The target is RsfS, a ribosomal silencing factor from Pseudomonadota, and the binder is an antibody Fv. The site spans several strands, the loops around them and a helical stretch near the C-terminus, mixing aromatic and aliphatic side chains with a few acidic ones.

Target sequence: MTDLEHILSSLDDMKGVDITPLDVSTLTSITDHMVIVTGKNTRHTRSMMLALIDLYPSLTCGKPVIEGDDYNEWILVNFGDVIVHIMLAHVRDYYAIEKLWSKDL

Starting Fv: VH: QVQLVQSGAEVKKPGSSVKVSCRASGGDFSDAEFSWVRQAPGQGLEWMGGIIPLFGVIHYAQKFQGRVTITADASTSTAYMELSSLRSEDTAVYYCARKELNLFGRGESPLSHFVYWGQGTLVTVSS VL: AIRMTQSPSSVSASVGDRVTITCRASQSISRYLAWYQQKPGKAPKLLIYSASSLQSGVPSRFSGSGSGTDFTLTISSLQPEDFATYYCQQDYSLPVTFGPGTKVDIK

Here is the predicted structure of the unmutated complex.
Amino acid sequence: MTDLEHILSSLDDMKGVDITPLDVSTLTSITDHMVIVTGKNTRHTRSMMLALIDLYPSLTCGKPVIEGDDYNEWILVNFGDVIVHIMLAHVRDYYAIEKLWSKDL
Amino acid sequence: QVQLVQSGAEVKKPGSSVKVSCRASGGDFSDAEFSWVRQAPGQGLEWMGGIIPLFGVIHYAQKFQGRVTITADASTSTAYMELSSLRSEDTAVYYCARKELNLFGRGESPLSHFVYWGQGTLVTVSS
Amino acid sequence: AIRMTQSPSSVSASVGDRVTITCRASQSISRYLAWYQQKPGKAPKLLIYSASSLQSGVPSRFSGSGSGTDFTLTISSLQPEDFATYYCQQDYSLPVTFGPGTKVDIK
Repeated sequence: MTDLEHILSSLDDMKGVDITPLDVSTLTSITDHMVIVTGKNTRHTRSMMLALIDLYPSLTCGKPVIEGDDYNEWILVNFGDVIVHIMLAHVRDYYAIEKLWSKDL
Repeated sequence: QVQLVQSGAEVKKPGSSVKVSCRASGGDFSDAEFSWVRQAPGQGLEWMGGIIPLFGVIHYAQKFQGRVTITADASTSTAYMELSSLRSEDTAVYYCARKELNLFGRGESPLSHFVYWGQGTLVTVSS
Repeated sequence: AIRMTQSPSSVSASVGDRVTITCRASQSISRYLAWYQQKPGKAPKLLIYSASSLQSGVPSRFSGSGSGTDFTLTISSLQPEDFATYYCQQDYSLPVTFGPGTKVDIK
């Protein structure tokens, strides 16, 4: 399994809402994939972050870099070639950072 | 450091269009959100819309939907706002404002705020 | 759209006074509230973000508080350079909206 597949499986096991992988390799050289996932509340966003941190021994990369606001409303988990954005619904709706949303409208 | 330099003042007739530019220097142009905010003489601030160039995501305030077009050109690091069917009520100073998005993890919160503002562009609509 | 209101609309104050400005949102905006200072002929300047976080380079006499619908900007000891108009702004949901402003004038 690829690192991306491990990450997606972990988020699914944690009941992450609307898990959306985006291939951004043609948009930037900084990373290959962004994964957008919605948490139901700030405890859920934090729980998904912790599950991803525990996943790194099964991946080909090192420990992820974690960034977020003080309130866990938007958490970034950076594995290098994959960056996971864990967001509350209103944050995700405001920024709408994945074009895939607009394709379905 | 980020700087935003806007195009110069314009005088326009009713019914015409204006296109204001906002050239950015510093930072990562694509990893930012650019918004347009106007201020009529003696009035408050009014958000018109914004763009995230990396994803091509554009948002418009409903009041301006159909009259405003917001674009960005990453090759020149320039954001644009075009307002059509101009009326005298559109006389205002038009500002571009920028949030730094931390989409790739730069040791800051992904949530951001409008720190950087252009100098403003006066658009006068008169016959 | 989320309506933002401010109180008072203006205040006359002396150097050294404590000035308090309130901002109210028509629905909860969590902590997605910013405060800006604007002087005539100038672009707005960010003072406070996320309701209470002080922007780099802003004097510590400025502080923000609140969450949900009710927010306060406080200037603990007014200085001559603080005579300006102050705006609150929410970016919890689109469209981004600003308060109508509070003018702080010299008494």

All structures and binding changes here come from computer prediction, and none has been measured in the lab. Numbering is sequential along each chain, and antibody residues are labelled heavy or light. Each mutant is built on, and compared with, the best design so far, which I call the incumbent.

The first mutant combines heavy F104->E and light Y32->F. Heavy F104, in CDR-H3, lies against target T28, I30, T31, M34 and I83, and its backbone hydrogen-bonds to N78. Light Y32, in CDR-L1, rests against and hydrogen-bonds to target E73 and H90. Compared with the incumbent, this mutant is predicted to bind far more weakly. It cannot be placed reliably on the target, so there are no new contacts to read. A carboxylate in a mostly nonpolar patch could be costly, as could losing the tyrosine hydroxyl, and the pair cannot separate the two.

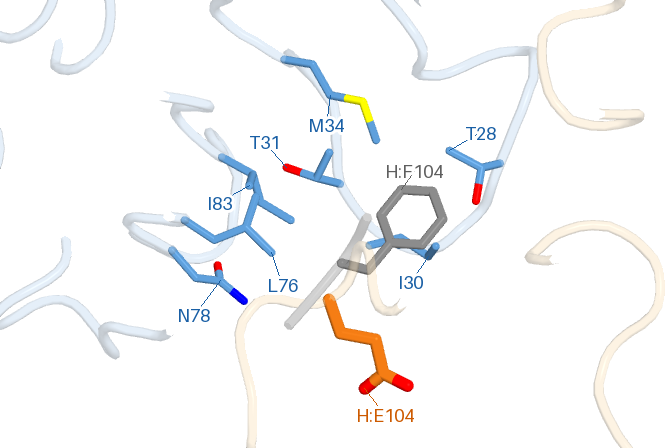
Heavy F104->E near target T28, I30, M34 and I83, with the old side chain gray, the new one orange and target residues blue, as in all the close-ups. Each close-up shows one of several predicted models, with close polar atoms joined by dashes; a bond that most other predictions lack is treated as absent in the text.

Next come heavy L103->F and heavy S109->I, both in CDR-H3. Heavy L103 sits against target W74, H85 and I97, with a backbone hydrogen bond to H85, while heavy S109 only grazes target G68 and D69. With these replacements, predicted binding is better, and the mutant becomes the incumbent. Heavy F103 keeps the leucine's contacts, and heavy I109 settles against target G68 and W74, while heavy P110 loses G68. More nonpolar surface around the tryptophan is a plausible explanation, though neither replacement can claim the gain alone.

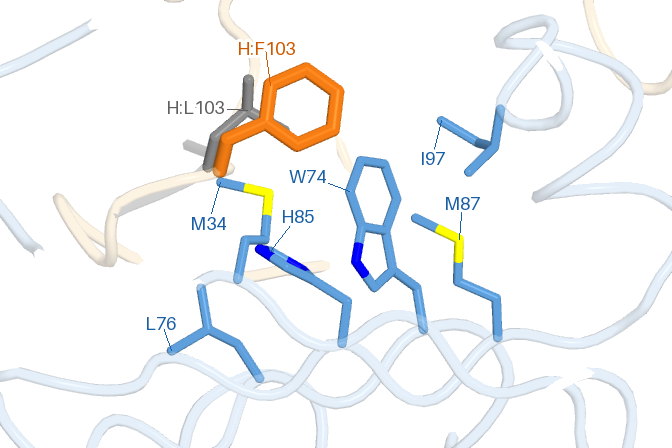
Heavy L103->F among target M34, W74, L76, H85, M87 and I97.

Heavy D31->L alters a CDR-H1 residue with no consistent target contact. This mutant's modelled binding is weaker than the incumbent's, so it is dropped. The leucine does reach target I30, and the contacts do not explain the loss. An added hydrophobic contact is evidently no guarantee of improvement.

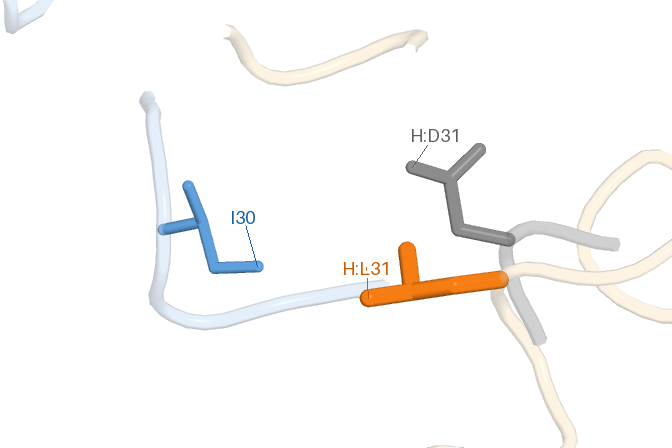
Heavy D31->L beside target I30.

Light Y92->Q replaces a CDR-L3 ring that leans on target H90. The prediction is that it greatly diminishes binding, and the incumbent stays. No dependable complex emerges. Glutamine is polar and flexible, and probably cannot supply the broad, flat surface that tyrosine offers the histidine.

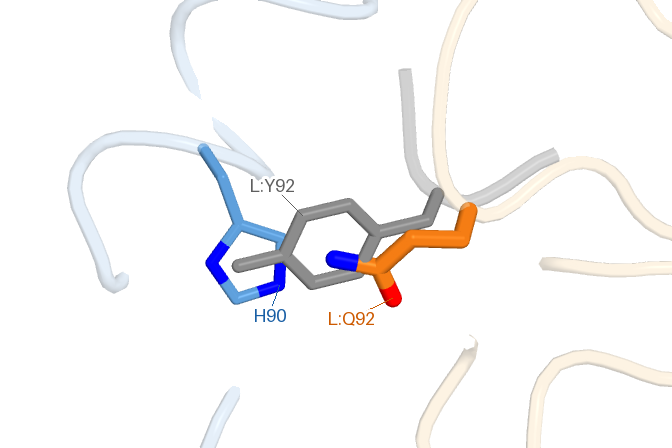
Light Y92->Q beside target H90.

Heavy K99->H comes together with light Y32->W. In the incumbent, heavy K99 of CDR-H3 just brushes target Y94 and Y95, while light Y32 hydrogen-bonds to target E73 and lies against E73 and H90. The pair is likely to be very detrimental to binding and is discarded. The Fv's position becomes uncertain. As with phenylalanine, tryptophan removes the hydroxyl that can reach target E73, but both light Y32 mutants carry a second replacement, so the hydroxyl's importance remains an inference.

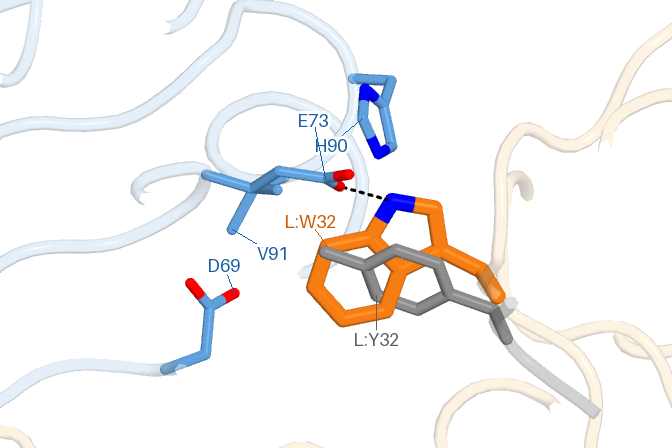
Light Y32->W with target D69, E73, H90 and V91.

Another mutant pairs heavy P110->Y with light S93->W. Heavy P110, in CDR-H3, now has no lasting target contact, and light S93, in CDR-L3, makes only glancing contact with target Y94. In the calculation, these replacements appear to compromise binding severely, and neither is kept. There is no trustworthy binding arrangement to inspect. Two large rings may crowd the interface, or CDR-H3 may depend on the proline for its shape.

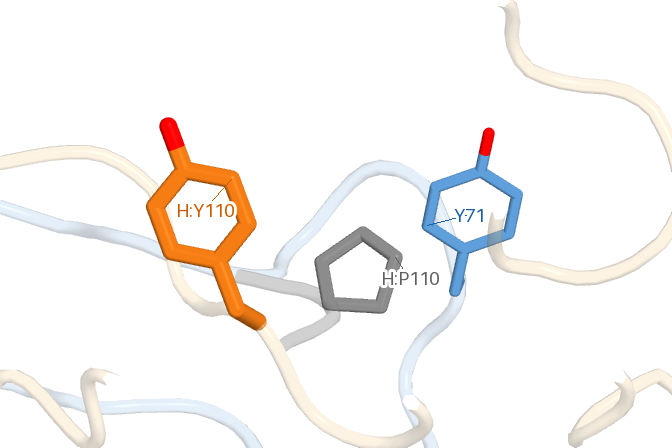
Heavy P110->Y near target Y71, with the mutant laid onto the earlier design's pose.

Light L94->D changes a CDR-L3 leucine that rests on target Y94. Against the incumbent, the mutant is expected to bind much more weakly and is set aside. Its docking is unresolved. Aspartate is shorter and charged, so it probably gives up nonpolar contact with the ring and is costly to shield from water.

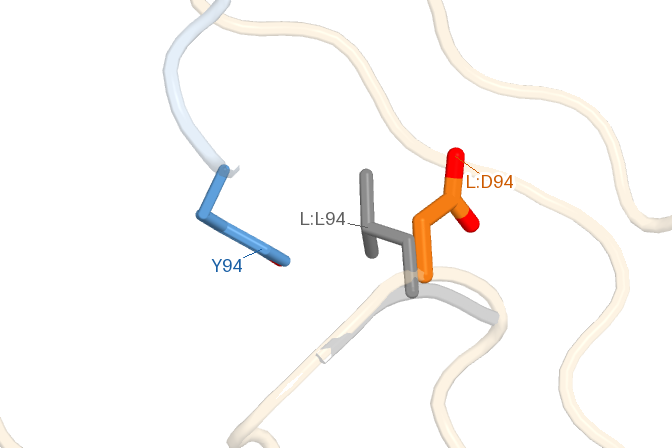
Light L94->D beside target Y94.

Heavy F55->V acts on CDR-H2, where the phenylalanine contacts target M34 and L100. Under this replacement, computed binding is far worse, so the phenylalanine stays. The prediction settles on no convincing complex. Valine is still hydrophobic, which suggests that this position also needs size and reach.

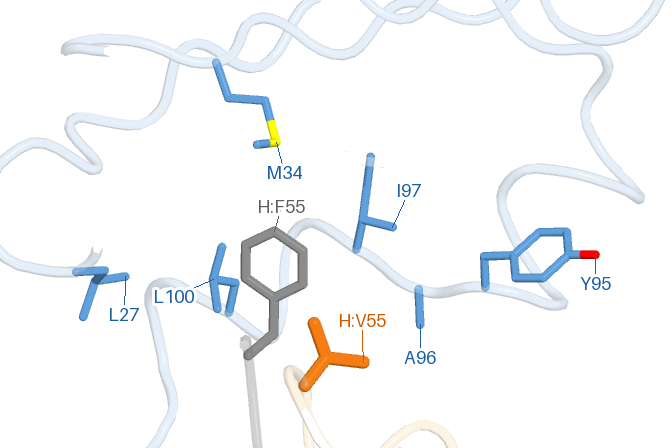
Heavy F55->V facing target L27, M34, Y95, A96, I97 and L100.

Heavy G107->R adds a side chain to a CDR-H3 glycine whose backbone hydrogen-bonds to target E67. Predicted binding is about on par with that of the incumbent, which keeps its place. The arginine only skims E67, the backbone bond is gone, and heavy I109 loses target G68. Placing a positive charge near an acid does not necessarily make a salt bridge, and none appears here.

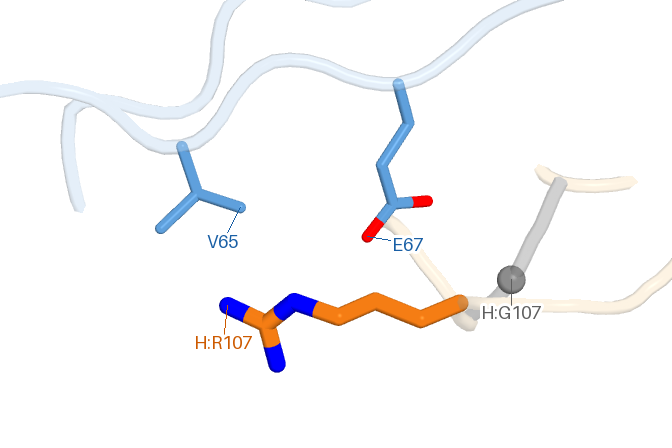
Heavy G107->R near target V65 and E67.

Heavy R106->L is tested with heavy I109->S, which restores the original serine. Heavy R106 has marginal contact with target E67, and heavy I109 covers target G68 and W74. The model estimates that the pair diminishes binding, and it is not adopted. The leucine finds no regular partner, and the serine merely grazes E67. This fits a useful role for isoleucine against W74, although losing the arginine could also contribute.

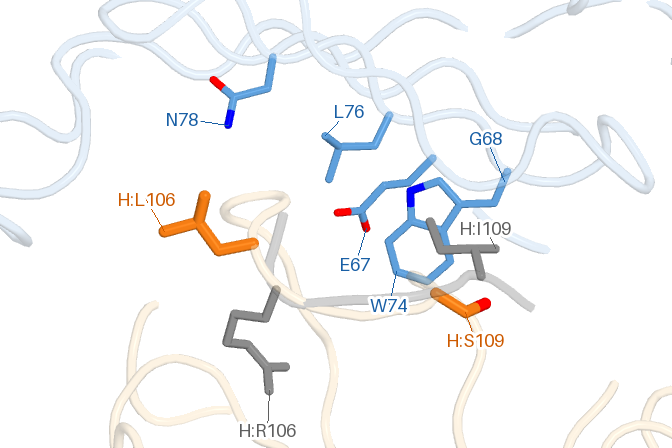
Heavy I109->S and heavy R106->L with target E67, G68, W74, L76 and N78.

Heavy E33->L replaces a CDR-H1 glutamate at the fringe of target Y94 and Y95. It is likely to be beneficial for binding, by prediction, and becomes part of the incumbent. The leucine sits against target Y94. Light D91 also gains a hydrogen bond to Y94, and the light Y92 backbone gains one to target H90, while light V96 loses Y94 and heavy I109 loses G68. A suitably shaped nonpolar neighbor may seat the tyrosine better than a carboxylate does.

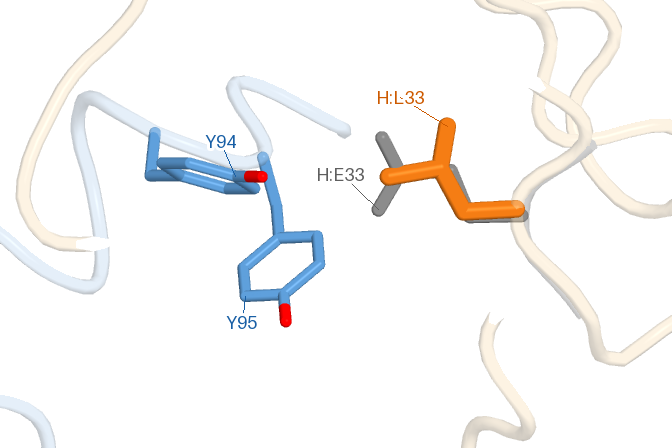
Heavy E33->L beside target Y94 and Y95.

Heavy L33->I then swaps that leucine, which contacts target Y94, for its isomer. Computationally, this appears to compromise binding badly, so leucine is retained. The mutant has no well-defined placement on the target. Isoleucine branches right next to the backbone, whereas leucine and glutamate branch farther out, so shape probably matters here beyond hydrophobicity.

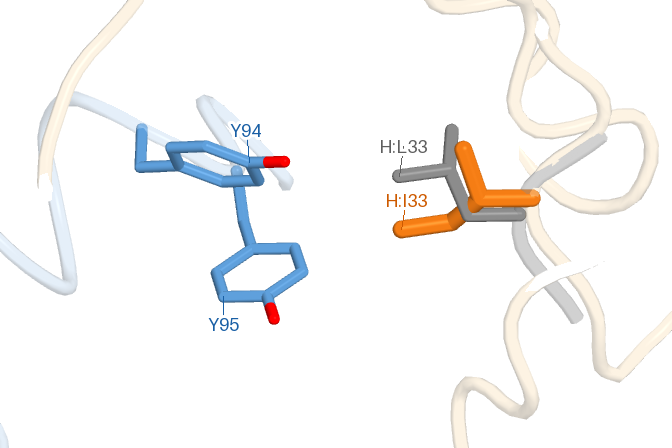
Heavy L33->I beside target Y94 and Y95.

Heavy G105->W changes a CDR-H3 glycine lying just within reach of target E67, L76 and N78. The mutant is predicted to bind far more weakly than the incumbent and is dropped. For all its size, the tryptophan only brushes L76. Heavy L33 loses target Y94, and hydrogen bonds disappear between heavy N102 and target E67 and between light S30 and target E73. Such scattered losses suggest that the bulk, or the loss of glycine's flexibility, shifts the loop and the Fv with it.

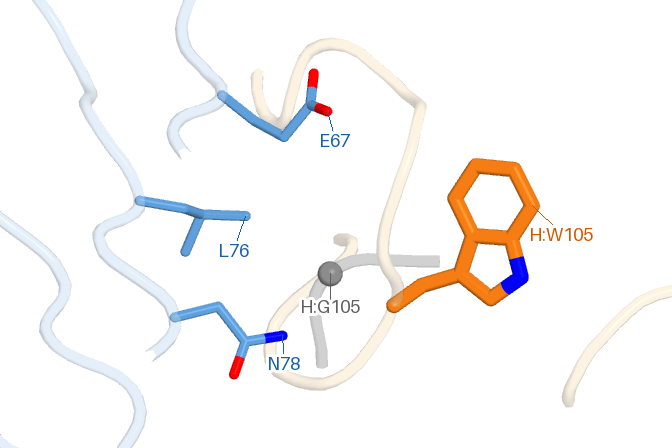
Heavy G105->W near target E67, L76 and N78.

Heavy F104->L revisits the ring that now lies against target T28, I30, T31 and M34. With this replacement, modelled binding is far better, and the mutant takes over as incumbent. The leucine keeps only T28 and I30, but neighboring heavy F103 gains target M87. A smaller side chain may let the loop seat F103 more snugly. Unlike the glutamate tried earlier, leucine also keeps this position nonpolar.

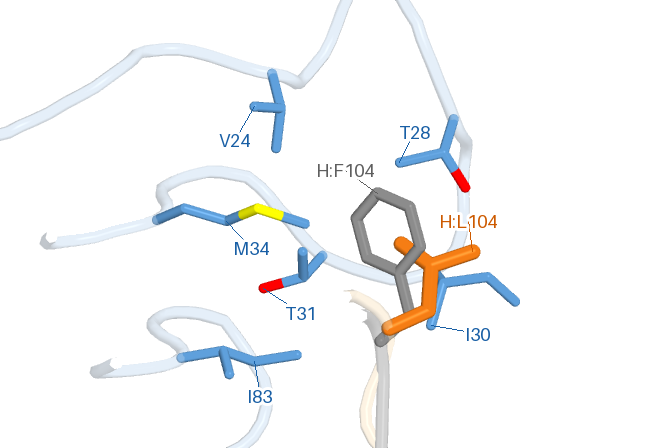
Heavy F104->L among target V24, T28, I30, T31, M34 and I83.

Heavy L54->P is combined with light S53->G. Heavy L54, in CDR-H2, lightly touches target L27, T28 and M34, while light S53, in CDR-L2, has no persistent target contact. This mutant's computed binding is much weaker than the incumbent's, and it goes no further. The proline contacts target L27, heavy N102 gains target L76, and the glycine stays clear of the target. However, heavy V57 loses target I97, heavy L104 loses I30, and heavy H59 loses its hydrogen bond to the Y95 backbone. Proline may distort CDR-H2, though an effect of the glycine cannot be excluded.

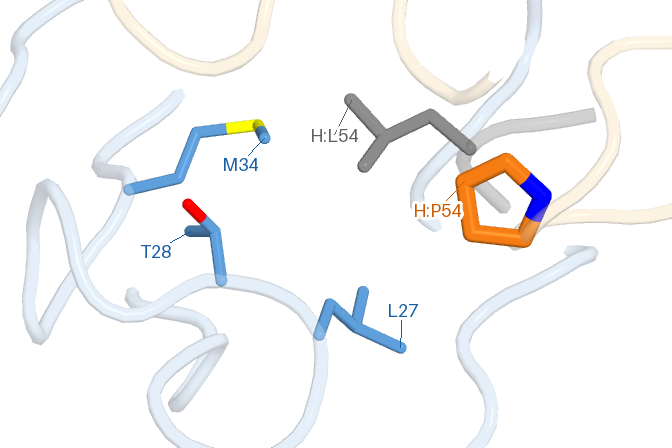
Heavy L54->P near target L27, T28 and M34.

Heavy F55->L replaces a ring that now contacts target M34, I97, L100 and W101. The prediction is that this diminishes binding, so the incumbent stands. The leucine makes only faint contact with M34 and L100, and heavy H59 gaining target A96 evidently does not compensate. Together with the valine result, this suggests that smaller aliphatic side chains underfill the pocket.

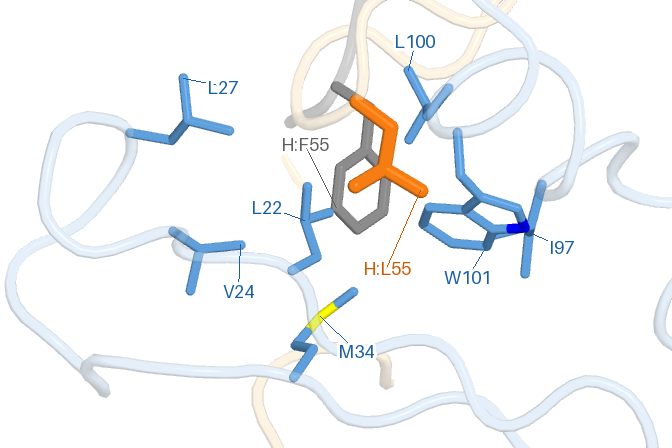
Heavy F55->L facing target L27, M34, I97, L100 and W101.

The best design overall is therefore the heavy F104->L mutant, which also carries heavy E33->L, L103->F and S109->I, with the light chain unchanged. It is predicted to bind far better than the starting Fv, and its interface is modelled with confidence.

Final Fv: VH: QVQLVQSGAEVKKPGSSVKVSCRASGGDFSDALFSWVRQAPGQGLEWMGGIIPLFGVIHYAQKFQGRVTITADASTSTAYMELSSLRSEDTAVYYCARKELNFLGRGEIPLSHFVYWGQGTLVTVSS VL: AIRMTQSPSSVSASVGDRVTITCRASQSISRYLAWYQQKPGKAPKLLIYSASSLQSGVPSRFSGSGSGTDFTLTISSLQPEDFATYYCQQDYSLPVTFGPGTKVDIK

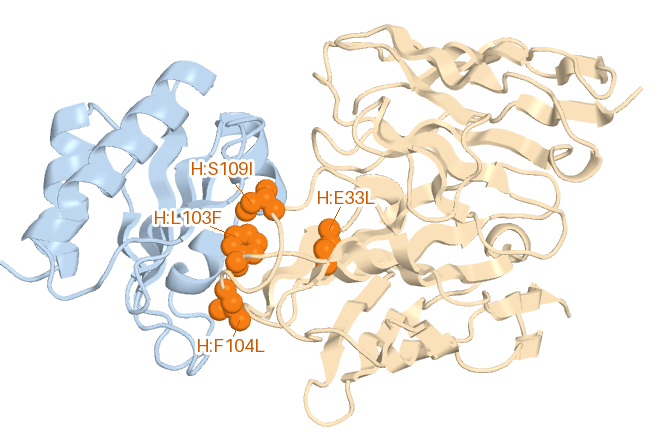
The whole final complex, with the target pale blue, the binder pale orange and the side chains that differ from the start shown as orange spheres.

For this target, the predictions favor nonpolar side chains sized to each patch. Heavy 55 wants a large ring against target M34, I97, L100 and W101, while heavy 104 does better with leucine against target T28 and I30. Phenylalanine at heavy 103 and isoleucine at heavy 109, introduced together, flank target W74, with the phenylalanine also reaching H85, M87 and Y95. Around target Y94, leucine is preferred at light 94 and at heavy 33, although the latter's direct contact does not persist in the final model. Target H90 is best served by tyrosine at light 92, and probably at light 32, which also hydrogen-bonds to target E73.

The predictions argue against shrinking heavy F55, placing isoleucine at heavy 33, burdening heavy 105 with bulk, or trading light Y92 and L94 for polar or acidic residues. Adding or removing proline in the heavy loops is suspect too, though both were tested only in pairs. Judge each replacement by how the whole interface settles, since an added contact can accompany weaker predicted binding and a smaller side chain can improve the fit.